# Substitutions in a minibinder against a 2TM domain-containing protein

The target was a 2TM domain-containing protein from Microbacteriaceae.

Target sequence: MSDQELRDVAKKRLKKQAEFKRYLWTWLGVSVLCSAIWLITSPTEYFWPIWVIFGMGIGALFSGIEAYGKAPTVITDSDIDAEVEKLKGKK

Starting binder: NPPNEEELEELEELENEEDLKRKLIIIGIQIYFQVLGVAPAIYNALKKGDYKTAKIIAITLAIVIYIQINL

The predicted pose of the binder on its target:
């Protein structure tokens, strides 16, 4: 692999991780805001902020998977090799 | 024959387009569930005649949706 290709892969990872961190901070801020509004308006009633928190939480999960769980593009070719190896062992 | 650099770049561009489409679908699903789940709180406030609370909840939801679209 060339140094330029390694730099490009590293830049993409750092960008995805920064987006994830921004999303997490926003999610935290929104969660606190909605909970505070619920507490001020109707604390004895339906806890509606849970839907905001949970909905954004799903987005946070996917953003985190993209930032840390995504296989590198090069490993995608290795996944093909692993699948071929499984087929060889399958009898 | 292994793919050359041009073919690898084309594959990356296609993956980026699919990532964007996936993000848009996820945002749509998020907004749908949020509206569906918060609406009963607005309805209950309206039933009680507490229009101030209903307005506040509706405005808060609109602000949250705006934030999510601009993330």

All structures and outcomes described here were computed, and none was measured experimentally.

## Trial 1: I56S

I56S ranked about the same as the starting binder, which remained the working design. In the binder's second helix, I56 had rested against target T41, which the smaller serine only grazed. Binder I67 and L71 picked up contacts elsewhere, so the lost packing was either minor or offset.

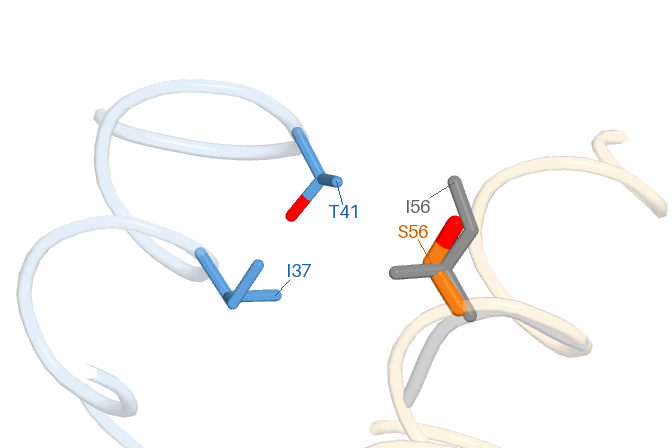
I56S near target I37 and T41, with the old side chain gray, the new one orange and target residues blue. Only one of the repeated predictions is pictured each time, with dashes for its possible hydrogen bonds; the text counts only contacts that most of the models share.

## Trial 2: Q34R

Q34R brought a predicted loss and was dropped. Q34, in the binder's first helix, had lain against target V52 and hydrogen-bonded to its backbone. The variant could not be placed reliably; a long, positively charged arginine may fit poorly so close to the target helix.

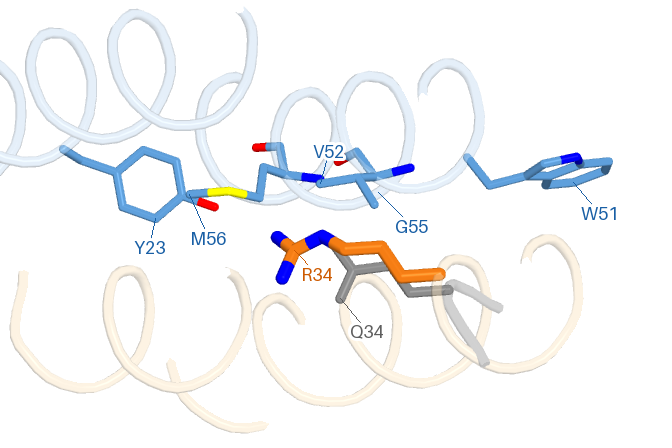
Q34R laid onto the earlier design's pose, with target Y23, W51, V52, G55 and M56.

## Trial 3: K23R/K48H

The ranking hardly moved with K23R/K48H, and neither was kept. Binder K23 had sat near the like-charged target K16, whereas arginine formed salt bridges with target E19 and E66. Histidine gave up binder K48's salt bridge to target E45, which binder N44 now hydrogen-bonded. These effects may have cancelled.

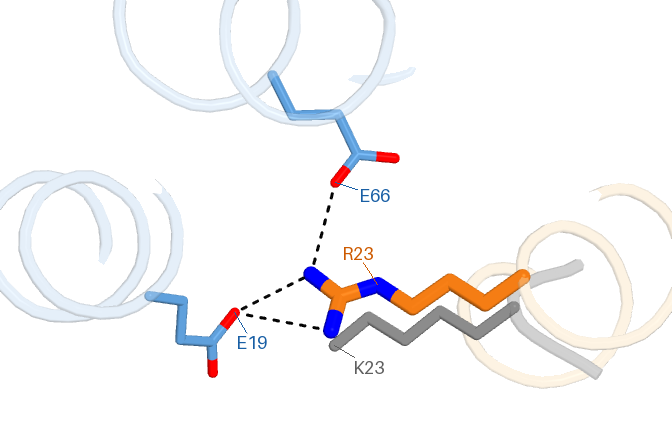
K23R with target E19 and E66, the old binder laid onto the new pose.

## Trial 4: Q34E

Q34E made no appreciable predicted difference and was not retained. Glutamate still lay against target V52 and also met G55, while the backbone hydrogen bond moved from target V52 to M56. Taken with Q34R, this suggested that the site tolerated a side chain of glutamine's size better than a longer, positive one.

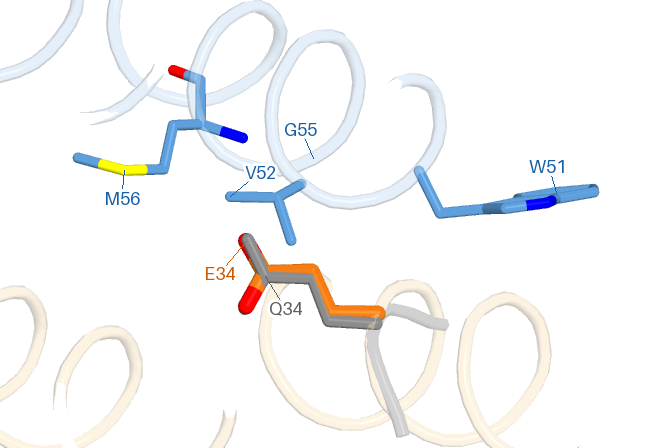
Q34E with target W51, V52, G55 and M56.

## Trial 5: K48Y

K48Y ranked level with the working design, which stayed unchanged. Tyrosine found no lasting contact to replace the salt bridge with target E45, and binder N44 again supplied a hydrogen bond there. The ion pair appeared dispensable, perhaps because another polar partner was available.

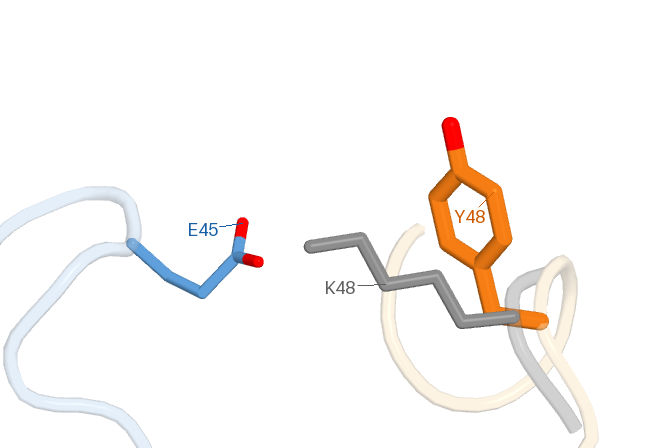
K48Y with target E45.

## Trial 6: D19E/F33I

D19E/F33I gave a predicted gain and became the working design. Both lay in the binder's first helix. The longer glutamate formed a salt bridge with target K16, though it sat near the acidic target E19 and, like the aspartate before it, E66. Binder F33 had only brushed target W51, whereas isoleucine nestled against W51 and F54.

Binder Q30 lost its hydrogen bond to the target G55 backbone. Charge pairing or snugger nonpolar packing could have outweighed that, but their contributions were not separated.

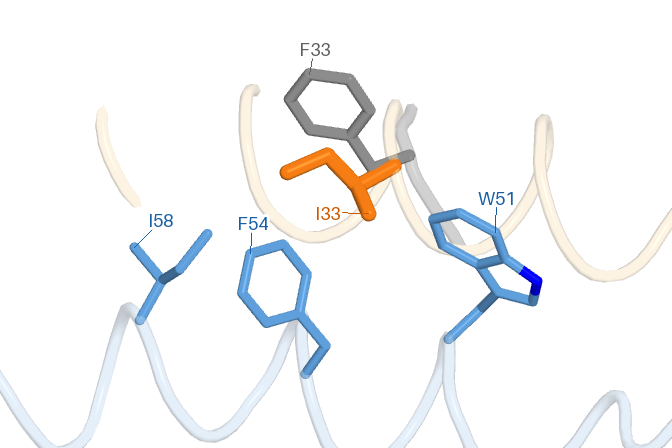
F33I with target W51, F54 and I58.

## Trial 7: E15D/E19R/V64K

E15D/E19R/V64K ranked far worse and was discarded. No dependable complex was predicted. Binder E15 and E19 had paired with target K12 and K16; the substitutions shortened the first acid and reversed the second's charge. Lysine also put a charge where binder V64 had met the nonpolar target V30 and V52. Any of these could have contributed.

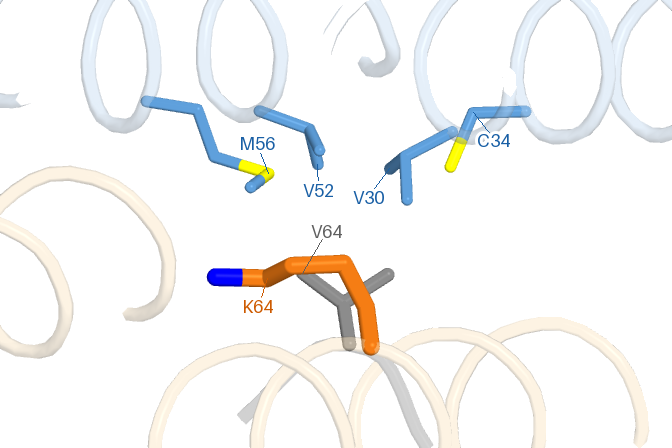
V64K with target V30, C34, V52 and M56.

## Trial 8: Q30M/V38F/I57F

A large predicted loss followed Q30M/V38F/I57F, which was set aside with its pose uncertain. Methionine could not reproduce binder Q30's hydrogen bond to target Y23. Binder V38 and I57 had both leaned on target W48, so the phenylalanines may have crowded that tryptophan.

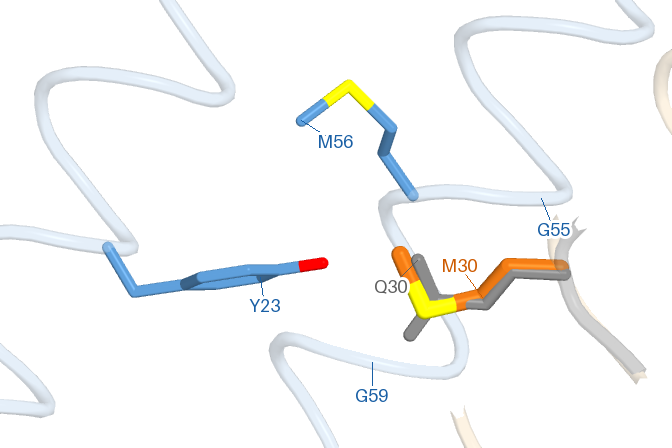
Q30M with target Y23, G55, M56 and G59.

## Trial 9: I33F/I57K

I33F/I57K ranked worse, so the working design kept both isoleucines. The restored phenylalanine reached target I58 as well as W51 and F54. Lysine stayed against target W48 and added a salt bridge to E45, but binder T60 lost its hold on W48. Disturbed packing around that ring may have outweighed the new contacts, though neither substitution was tested alone.

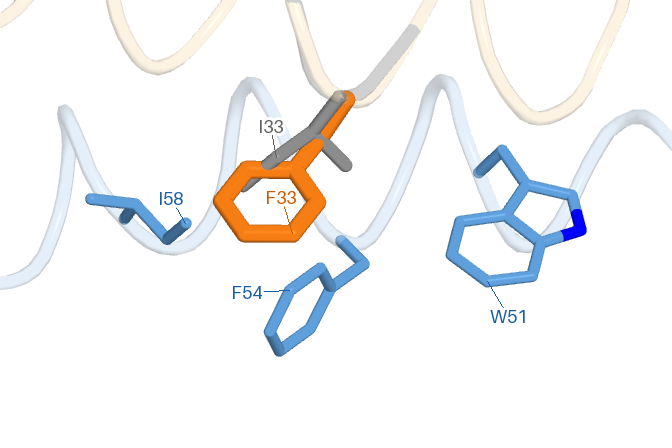
I33F with target W51, F54 and I58.

## Trial 10: L36A/Y43D/Y66K

L36A/Y43D/Y66K ranked better, and all three were carried forward. None of these helical binder positions had a persistent target contact before or after, although binder N44 gained a hydrogen bond to target E45. Replacing large hydrophobic groups outside the interface with small or charged ones may have helped indirectly.

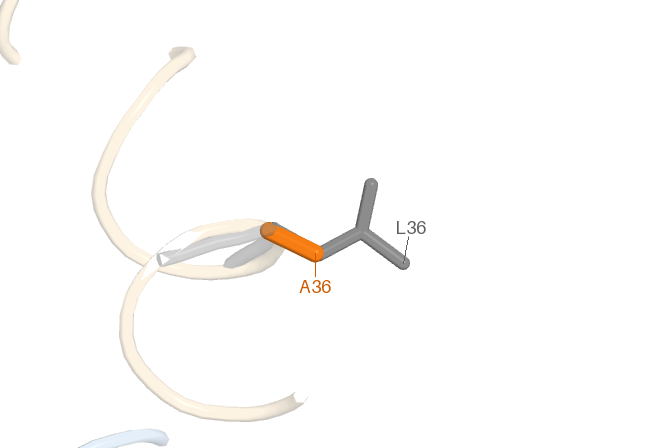
L36A, with no target residue close enough to be drawn.

## Trial 11: Q68W

With Q68W came a large predicted loss, and the glutamine stayed. Near the end of the binder's second helix, Q68 had touched target M56. Tryptophan kept that contact and also packed against and hydrogen-bonded to target Y23. However, binder Q34 lost its bond to the target V52 backbone and its contact with G55, while binder I67 left target V30. The bulky ring apparently gained its contacts at the expense of the wider fit.

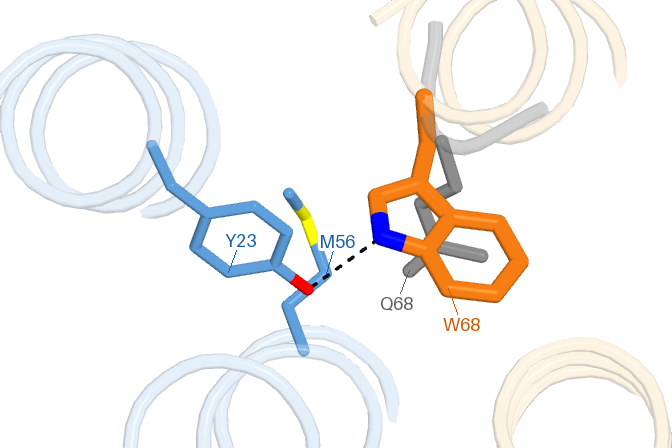
Q68W with target Y23 and M56.

## Trial 12: N1G

N1G produced a predicted gain and joined the working design. Neither asparagine nor glycine at the binder's N-terminus engaged the target consistently, so the contacts did not explain the result.

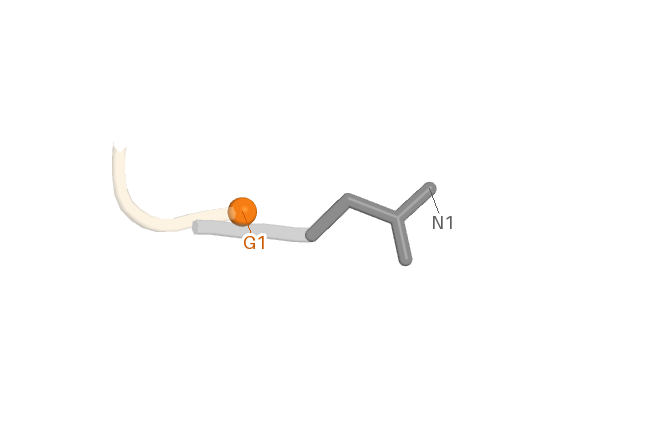
N1G, the old binder laid onto the new pose, with no target residue close enough to be drawn.

## Trial 13: E19A/A41P/L61N

E19A/A41P/L61N ranked much worse and was not adopted. Alanine removed the salt bridge to target K16. Proline preserved binder A41's contacts with target Y46 and W48 but, lacking a backbone NH, may have strained the first helix. Asparagine skimmed target V52, where binder L61 had made no regular contact. The bond from binder Q34 to the target V52 backbone and binder T60's packing against target W48 also disappeared.

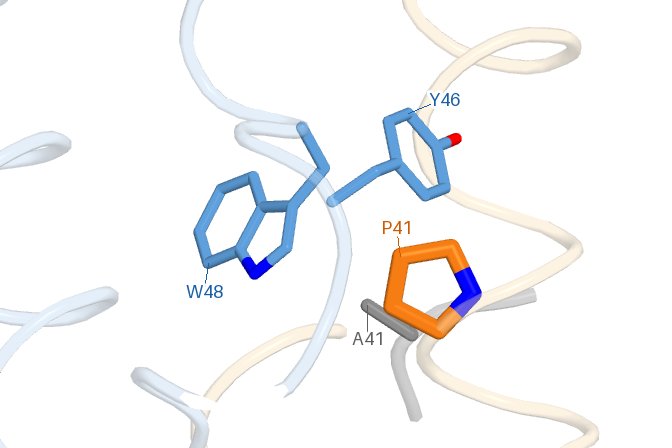
A41P with target Y46 and W48.

## Trial 14: Q30H

Q30H caused a large predicted loss and was rejected. Binder Q30 had lain over target G55 while hydrogen-bonding to Y23 and the G59 backbone. Histidine made neither bond and only brushed the glycines, and binder I33 slipped off target F54. Glycines leave a helix backbone exposed, and a flexible amide probably reached it better than a rigid ring.

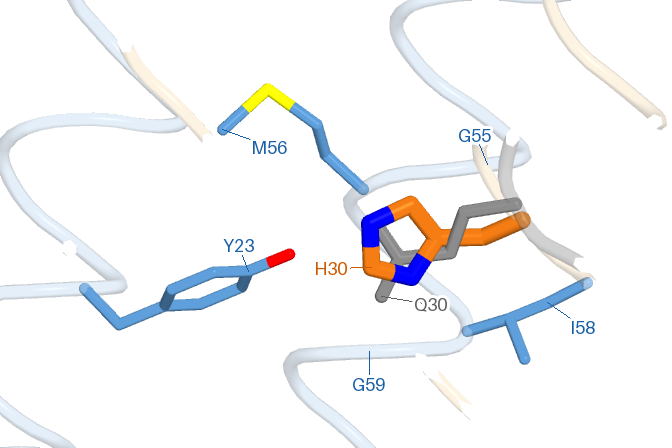
Q30H with target Y23, G55, M56, I58 and G59.

## Trial 15: N4P/I27L

N4P/I27L left the ranking essentially unchanged and was not kept. Neither binder position, in the N-terminal loop or first helix, held a target contact before or after. Binder K23 gained a salt bridge to target E19, and binder Q34's backbone partner shifted from target V52 to M56, without evident benefit.

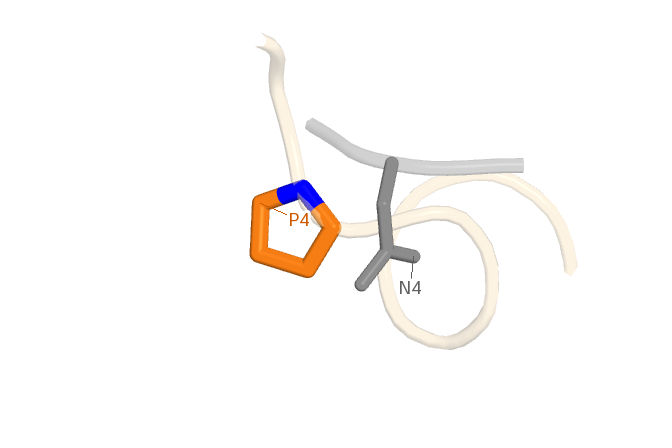
N4P, with no target residue close enough to be drawn.

## Trial 16: Q30R/V38A/L61Q

Q30R/V38A/L61Q ranked worse, leaving the working design as it was. Arginine kept the hydrogen bond to target Y23 but abandoned G55 and G59. Alanine, shorter than binder V38, scarcely reached target W48, and the new Q61 only grazed it. Binder Q34 also lost its target V52 backbone bond and G55 contact. Looser packing along the target helix and at W48 was a plausible cause.

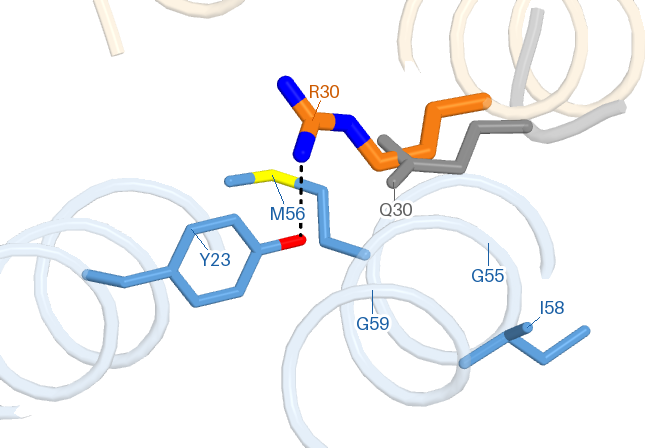
Q30R with target Y23, G55, M56, I58 and G59.

## The final design

The best design combined N1G, D19E, F33I, L36A, Y43D and Y66K. It ranked far better than the starting binder, and its interface was predicted with confidence.

Final binder: GPPNEEELEELEELENEEELKRKLIIIGIQIYIQVAGVAPAIDNALKKGDYKTAKIIAITLAIVIKIQINL

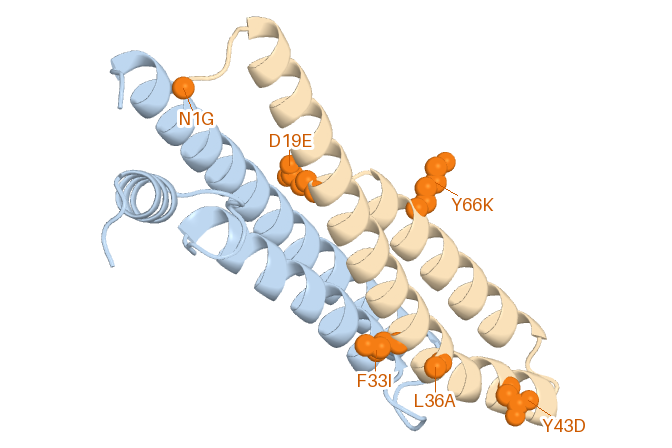
The final complex, with the target pale blue, the binder pale orange and side chains that differ from the start as orange spheres.

## What the target asked of a binder

The predictions favored glutamine at binder position 30, bridging target Y23 and the exposed backbone around G55 and G59. Every variant that replaced it ranked worse, although only histidine was tested alone. At binder position 34, glutamine or glutamate suited the backbone near target V52 and M56.

Around these polar contacts, the favored designs used modest side chains: binder V38, A41, I57 and T60 against target W48, I33 against target W51 and F54, and V64 against target V30 and V52. They also had binder E19 opposite target K16, and small or charged residues at the non-contacting binder positions 36, 43 and 66. Most of these preferences rested on combined substitutions. Binder positions 48 and 56 tolerated the replacements tried.

The predictions argued against histidine at binder position 30, arginine at 34 and tryptophan at 68. Less directly, they disfavored added bulk around target W48, charge at binder position 64 and proline at 41. New contacts brought no predicted advantage when the established fit was lost to make them.